# Mutating a minibinder against an archaeal N-acetyltransferase

The target, an N-acetyltransferase from Candidatus Heimdallarchaeota archaeon (possibly one domain of it): MKPKIRLATAYDIDAVFEIEKLCFNKLEQFDKNFFYLFLMRRNFEIFFVATIEDEAQESKLVGFIIAYLNKIGNYEIATVNVHPDFRNQRIGLELMVELEKAIKIIIPELVKSKKIDENSQNIIIELTVHDKNDTAIALYDKLEYKRLETIPNYYQKGKNGIRMIKSLKLK

The starting minibinder, 67 residues long: GKVYLGLFDPEQLEDFLEEKVEDMDEEEVEEMIEFLEEFMDPKAFKFISVLIERLYEEKVEEEAKKQ

Predicted starting complex, target first:
């Protein structure tokens, strides 16, 4: 079943946090209250949720993605998560595709707001992924993200991160 | 281990909030704080609102020094 992707609201946060708890141990989880910080959109934050309808036509939240514009003018993907029971159904792919579309749509406003230089040739999307998360790395490779560096002990001692980037051209 | 503020360490959280208030006026900051008060747990709200207010005051002071 193809997911519907939409902007998150404050009323989604309970369901978002339930997915967060299923995907990360307690030490790695965003605090539930931090999700509200990404809803104001004053800094061009992008917070999408993915939903599917069950047989009772009730909408179930099955994934989400959060990205924000960092200090150097790059988009950082803070997290992308899919409910474990719904993995391998292209939901992560759809979330990433919708994120990239949204970034392209708002580039003119980023220039107008002086968040990026009007003469810039591109905008960078960056993320960090656990070096053992082969499924996520394969997804990012398929979407043409490139590995930039390995960050030792990024998540904790012995758990490294891989920083990956993708350049989106301005026209 | 990480502080229980999620994957954001304190420096990342402060940087994120600093960027969030950079383009806000006082009314917009007040609106953000009212929104957070409605939805956040009171302890988390108190921590976050104090930090937001400090960062906004620092922004205003820094803009005044550019004279």
């Amino acid at each position: 079943m193809k997911p519907k992707i939409r902007l998150a609201t404050a009323y989604d946060i309970d369901a978002v946090f339930e997915i967060e708890k299923l995907c990360f141990n307690k030490l790695e989880q965003f605090d539930k209250n931090f999700f509200y910080l990404f809803l104001m959109r004053r800094n061009f934050e992008i917070f999408f949720v993915a939903t599917i309808e069950d047989e009772a036509q009730e909408s179930k939240l099955v994934g989400f993605i959060i990205a924000y514009l960092n200090k150097i003018g790059n988009y950082e993907i803070a997290t992308v998560n899919v409910h474990p029971d719904f993995r391998n159904q292209r939901i992560g792919l759809e979330l990433m595709v919708e994120l990239e579309k949204a970034i392209k749509i708002i580039i003119p406003e980023l220039v107008k707001s002086k968040k990026i230089d009007e003469n810039s040739q591109n905008i960078i999307i960056e993320l960090t992924v656990h070096d053992k998360n082969d499924t996520a790395i394969a997804l990012y490779d398929k979407l043409e993200y490139k590995r930039l560096e390995t960050i030792p002990n990024y998540y904790q001692k012995g758990k490294n991160g891989i920083r990956m980037i993708k350049s989106l051209k301005l026209k | 281990g990480k502080v229980y503020l999620g994957l954001f360490d304190p420096e990342q959280l402060e940087d994120f909030l600093e960027e969030k208030v950079e383009d806000m006026d006082e009314e917009e900051v007040e609106e953000m704080i009212e929104f957070l008060e409605e939805f956040m747990d009171p302890k988390a709200f108190k921590f976050i609102s104090v930090l937001i207010e400090r960062l906004y005051e620092e922004k205003v002071e820094e803009e005044a020094k550019k004279q």

The site centres on a target helix carrying N33, F34, Y36, L37 and F38. Target F30, M40 and Y68 extend this largely hydrophobic surface, and target E45, K71 and K115 offer charges. Below, residues belong to the binder unless assigned to the target.

All structures and binding effects here are computed, and none is measured. Each variant is built on and compared with the baseline, the best design so far, which is initially the starting sequence.

## F to T at position 35, L to K at position 36

Both positions lie in the second helix, where F35 rests on target A10, L39 and M40, and L36 on target Y36 and L37. The variant brings a large predicted loss, and no reliable pose emerges. Putting a small polar group and a charge against a greasy surface is the likely cost.

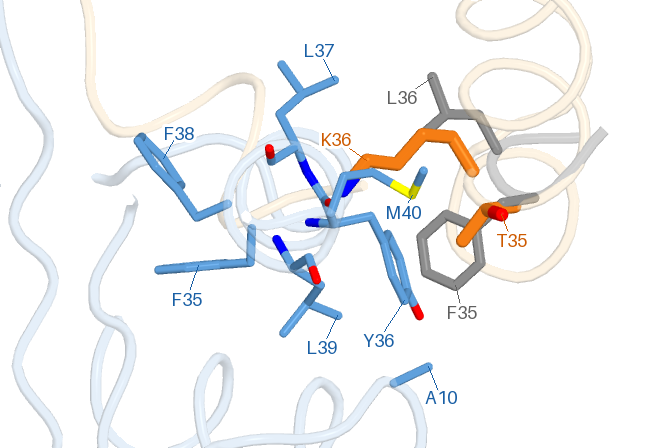
F to T at position 35 and L to K at position 36, overlaid on the earlier pose near target Y36, L37, L39 and M40, with old side chains gray, new ones orange and target residues blue. Each close-up shows one of several predicted models, with close polar atoms joined by dashes; the text follows the consensus of the predictions, so the two can differ.

## F to S at position 8, E to P at 19, F to L at 35, M to Q at 40

F8, in the N-terminal loop, nestles among target F30, F34, F38 and Y68. E19 touches target K71, F35 covers target A10, L39 and M40, and the binder's M40 meets target N33 and L37. Predicted affinity is much lower, and placement is uncertain. Three hydrophobic contacts become smaller or more polar while proline enters the first helix, and any of these could be responsible.

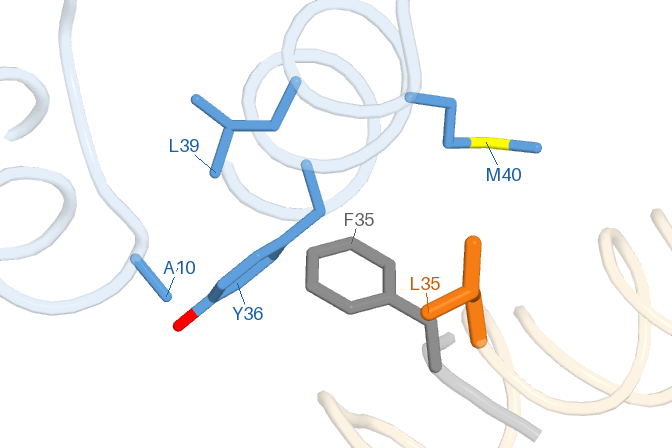
F to L at position 35, beside target A10, Y36, L39 and M40.

## K to F at position 2, L to M at 13, D to L at 15, K to I at 20

K2 grazes target Y154 and Y155, and L13 lies against target F34. D15 and K20 form salt bridges with target K71 and E45 respectively. These mutations are predicted to weaken binding, and leave no dependable pose. Removing both charge pairs may contribute.

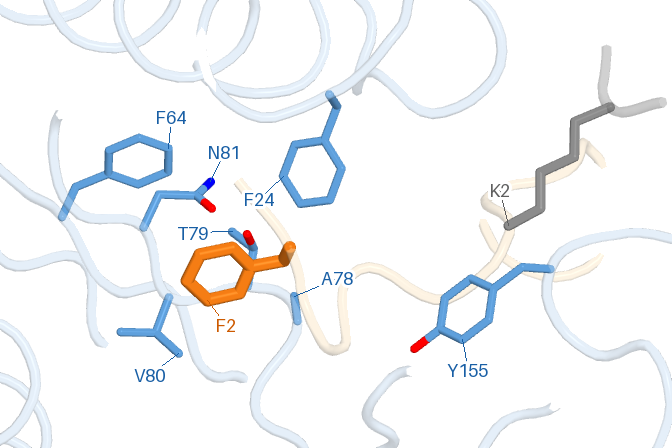
K to F at position 2, overlaid on the earlier pose near target F24, T79 and Y155.

## Y to K at position 4, L to M at 17, I to V at 48

Y4 has no persistent contact, L17 leans on target L37, and I48 in the third helix only brushes it. Predicted affinity is essentially unchanged, so the baseline stays. In a shifted pose, K4 hydrogen-bonds with target E28 and Y154, M17 retains target L37, and L7 reaches target F38. The added contacts bring no evident benefit.

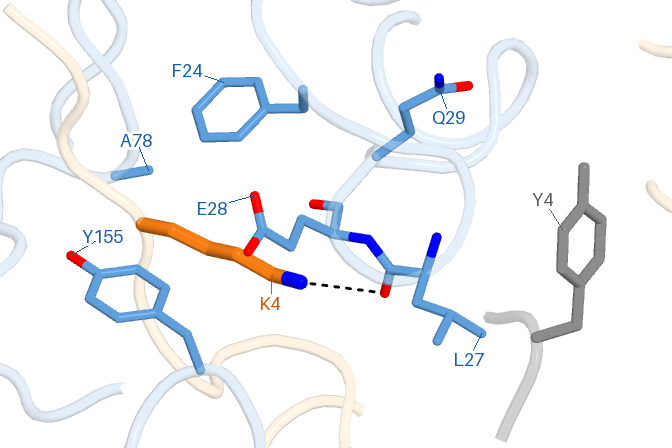
Y to K at position 4 near target E28 and Y155, with the old binder overlaid on the new pose.

## K to Q at position 2, Y to F at 4, L to I at 17, D to N at 41

K2 and Y4 scarcely engage the target. L17 touches target L37, and D41 hydrogen-bonds to target N33 through both side chain and backbone. The result is a predicted loss. The binder docks differently: Q2 finds the backbone of target Q29 and D31, I17 loses its contact, and N41 turns to target L27 and Q29. These new bonds apparently do not repay the old ones.

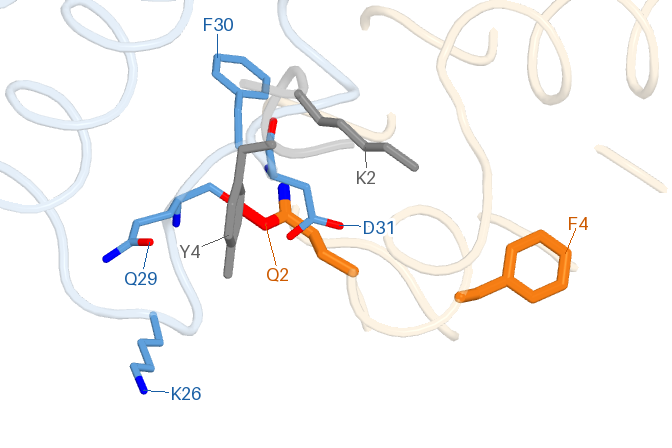
K to Q at position 2 and Y to F at position 4 near target Q29, F30 and D31, with the old binder overlaid on the new pose.

## L to F at position 17, F to L at 35

L17 sits against target L37, and F35 against target A10, L39 and M40. The pair is predicted to destabilize the complex severely, with no trustworthy pose. A ring may crowd position 17, or leucine may cover too little at 35.

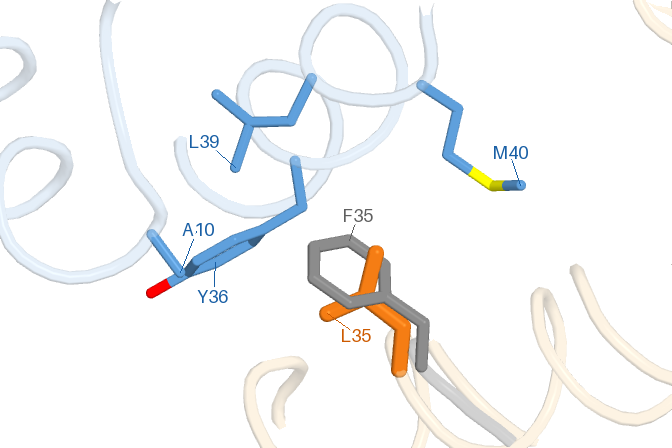
F to L at position 35, with target A10, Y36, L39 and M40.

## F to L at position 16, F to Y at 39, M to W at 40, A to S at 44

F16 lies across target L37, F38 and Y68, and F39 touches target A10, Y11 and Y36. The binder's M40 and A44 both meet target N33. Predicted affinity falls sharply, and the binder cannot be placed reliably. Lost packing at 16 and excess bulk at 40 are both plausible causes.

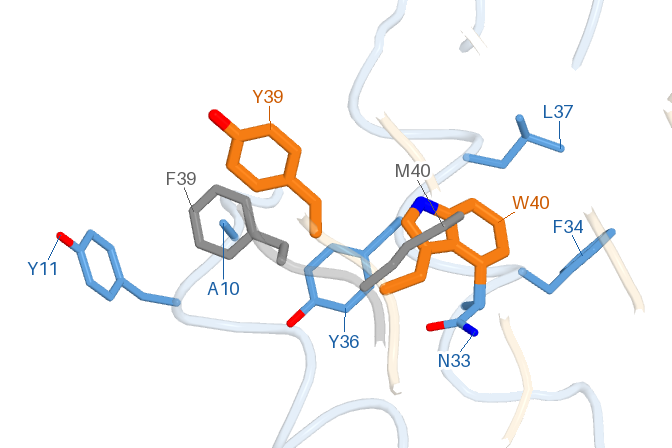
M to W at position 40 and F to Y at position 39, near target A10, N33, Y36 and L37.

## L to R at position 7, F to H at 39

L7 only skims target E28 and F30, while F39 contacts target A10, Y11 and Y36. This variant gives a predicted gain and becomes the baseline. The pose shifts, and R7 runs along target F24, E28 and F30, forming a salt bridge with target E20 and hydrogen bonds with target T79 and the E28 backbone. H39 keeps target A10 and Y36. Arginine's long stem and charged tip seem well matched to this pocket, though its effect is not isolated.

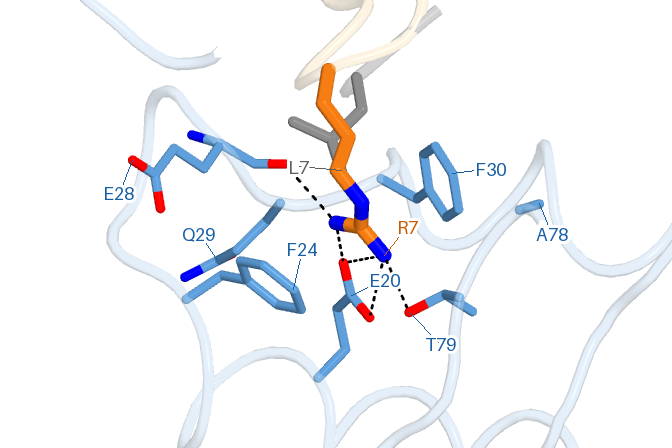
L to R at position 7, among target E20, F24, E28, F30 and T79.

## Y to D at position 4, R to K at 7, E to D at 28

Y4 grazes target D31 and F34, R7 holds its network around target E20, and the binder's E28 pairs with target R42. Predicted affinity is lower. The pose moves and D28 keeps its salt bridge, but K7 contacts only target L27. Positive charge alone seems insufficient, perhaps because lysine lacks arginine's broad hydrogen-bonding head.

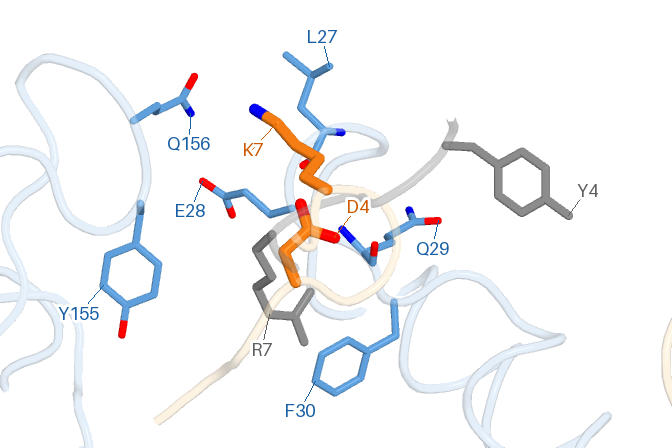
R to K at position 7 and Y to D at position 4 near target L27, E28 and F30, with the old binder overlaid on the new pose.

## L to Y at position 17, F to Y at 35

In this baseline L17 brushes target L37, and F35 rests on target L39 and M40. A large predicted loss follows, without a credible pose. Bulk at 17 is again suspect, as is a hydroxyl facing nonpolar side chains at 35.

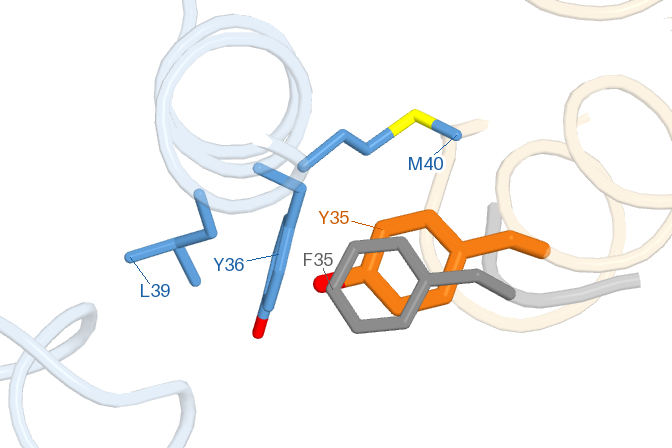
F to Y at position 35, beside target Y36, L39 and M40.

## F to W at position 8, E to V at 19, K to L at 20

F8 now contacts only target F30. E19 touches target K71 and N43, and K20 bonds to target E45 and the L37 backbone. The mutations are predicted to strengthen binding, and all three are carried forward. W8 spans target F30, F38 and Y68, V19 stays on target K71, L20 meets target M40, and R7 adds target Y155. The larger ring probably fills the aromatic cluster better, and the salt bridge at 20 appears dispensable.

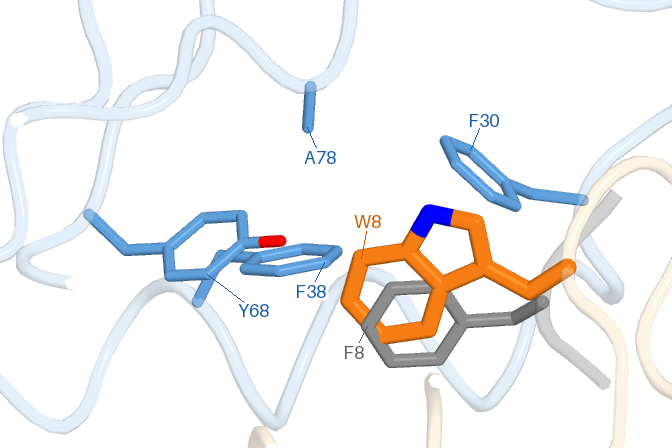
F to W at position 8, among target F30, F38, Y68 and A78.

## L to V at position 5, R to L at 7, D to G at 15, E to A at 18

L5 touches target F34, R7 occupies the pocket by target E20, and D15 and E18 both pair with target K71. Predicted affinity is far lower. In the shifted pose V5 moves to target Y155, L7 merely grazes target Y68, and the salt bridges from 7, 15 and 18 vanish. Losing these polar anchors together likely explains it.

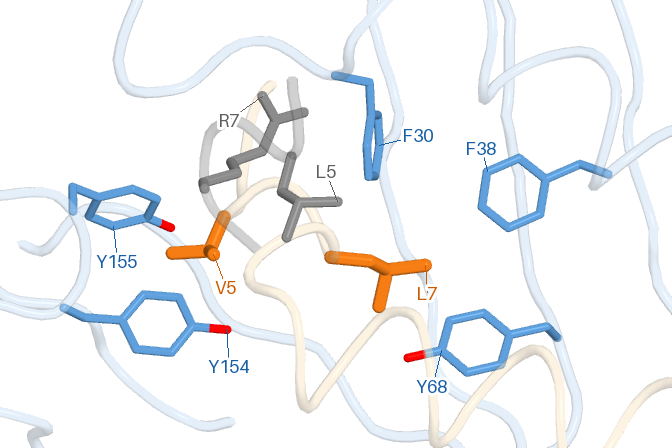
R to L at position 7 and L to V at position 5 near target F30, Y68 and Y155, with the old binder overlaid on the new pose.

## Y to L at position 4, L to M at 5, E to D at 28, F to W at 35

Y4 skims target D31 and F34, L5 lies on target F34, and the binder's E28 hardly reaches target R42. F35 covers target Y36, L39 and M40. The combination is predicted to stabilize the complex and becomes the baseline. L4 settles on target N33 and F34, W8 adds target F34, and W35 keeps the same partners, while M5 and D28 make only glancing contact. Better burial of target F34 and a broader ring at 35 may outweigh packing lost at 17, 20 and 36.

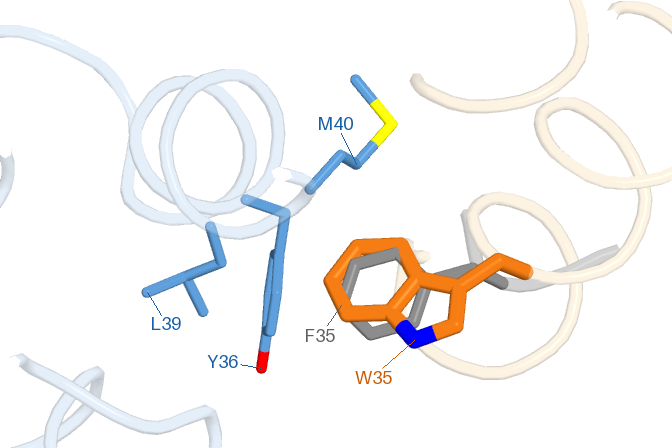
F to W at position 35, against target Y36, L39 and M40.

## Q to Y at position 12, L to S at 20, M to P at 32

Q12 hydrogen-bonds to target Y154, L20 lightly touches the target loop around N43, and M32 rests on target M40 and R42. The predicted loss is large. S20 bonds to target N43, but Y12 loses its hydrogen bond, and both P32 and W35 give up packing on target M40. Proline may well disturb the second helix.

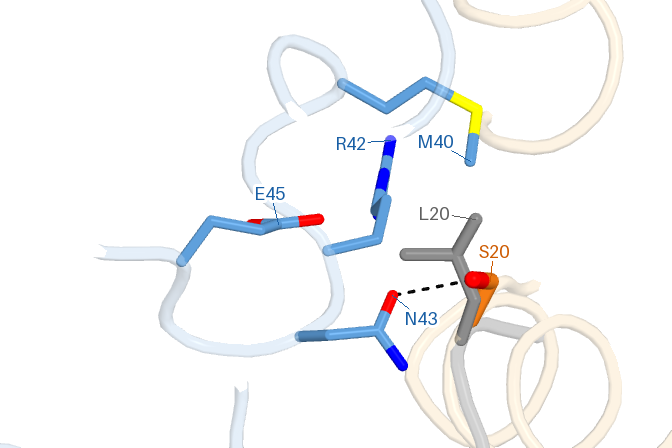
L to S at position 20, near target M40, R42, N43 and E45.

## E to A at position 18, D to F at 23, E to N at 31, H to L at 39

E18, D23 and E31 pair with target K71, K115 and R42 respectively, and H39 touches target Y36. Binding is predicted to weaken. L39 keeps its partner and F23 lies against target K115, but all three salt bridges disappear, which suggests that they help collectively.

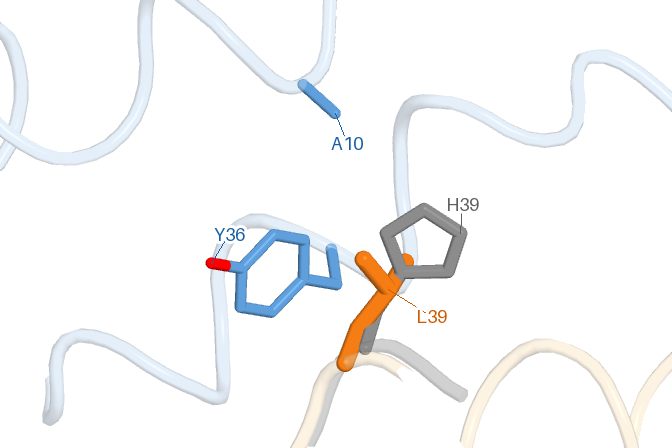
H to L at position 39, beside target A10 and Y36.

## L to H at position 4, G to M at 6, W to A at 8

L4 contacts target N33 and F34, G6 skirts target residues 27 to 30, and W8 fills the aromatic cluster. Predicted affinity drops steeply. The pose shifts, with H4 moving to target F24 and M6 taking over target F30, F38 and Y68, while R7 loses target E20. Methionine seems to replace the ring only at the expense of the arginine's anchorage.

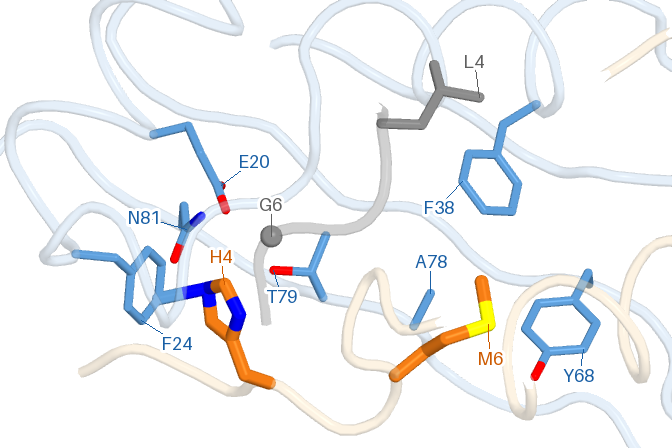
L to H at position 4 and G to M at position 6 near target F24, F38 and Y68, with the old binder overlaid on the new pose.

## G to A at position 6, F to L at 16, D to E at 41

G6 lightly touches the target loop around E28, F16 contacts target L37, F38, E45 and Y68, and D41 hydrogen-bonds to target N33. These mutations are predicted to destabilize the complex greatly. As the pose shifts, L16 keeps only target F38 and Y68, E41 loses the side-chain hydrogen bond, and R7 loses its backbone pairing with target E28. Each modest change may loosen a different anchor.

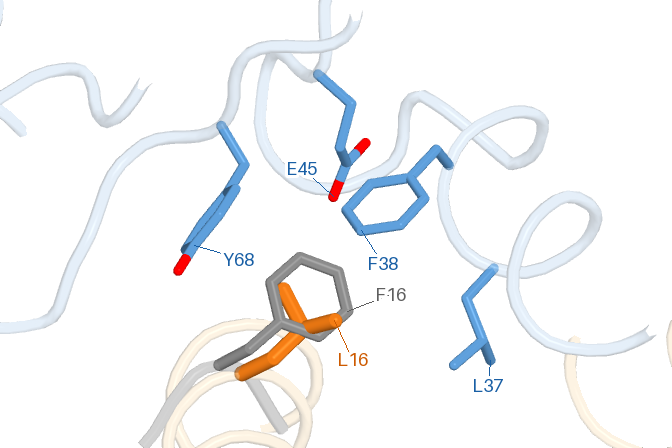
F to L at position 16, among target L37, F38, E45 and Y68.

## What this target wants

The best design combines the mutations carried forward at positions 4, 5, 7, 8, 19, 20, 28, 35 and 39. Its interface is confidently modelled, and its predicted affinity is far higher than at the start.

Its sequence: GKVLMGRWDPEQLEDFLEVLVEDMDEEDVEEMIEWLEEHMDPKAFKFISVLIERLYEEKVEEEAKKQ

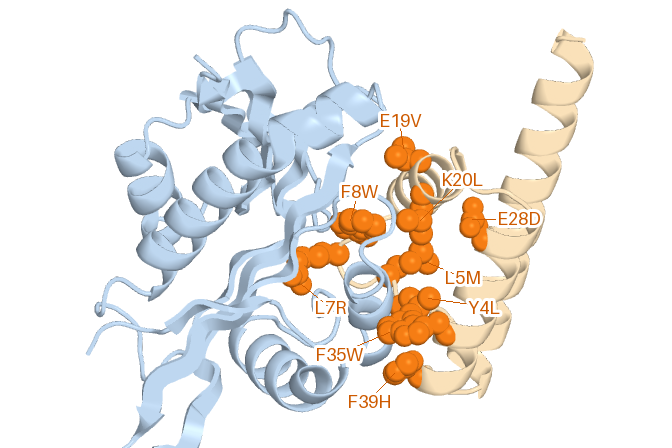
The final complex, with the target pale blue, the binder pale orange and side chains that differ from the start as orange spheres.

Because mutations come in groups, preferences at single positions are inferences. The predictions favor arginine at 7, reaching target E20 and T79, and large aromatics on the hydrophobic surface: tryptophan at 8 and phenylalanine at 16 around target F38 and Y68, and tryptophan at 35 on target Y36, L39 and M40. Nonpolar residues at 4, 32, 36 and 40 complete the packing.

Around that core, they favor acids at 15, 18, 23 and 31 facing target K71, K115 and R42, glutamine at 12 for target Y154, and aspartate at 41 for target N33. They disfavor shrinking the aromatic anchors, putting rings at 17, replacing glycine at 6, introducing helical prolines and removing several salt bridges at once.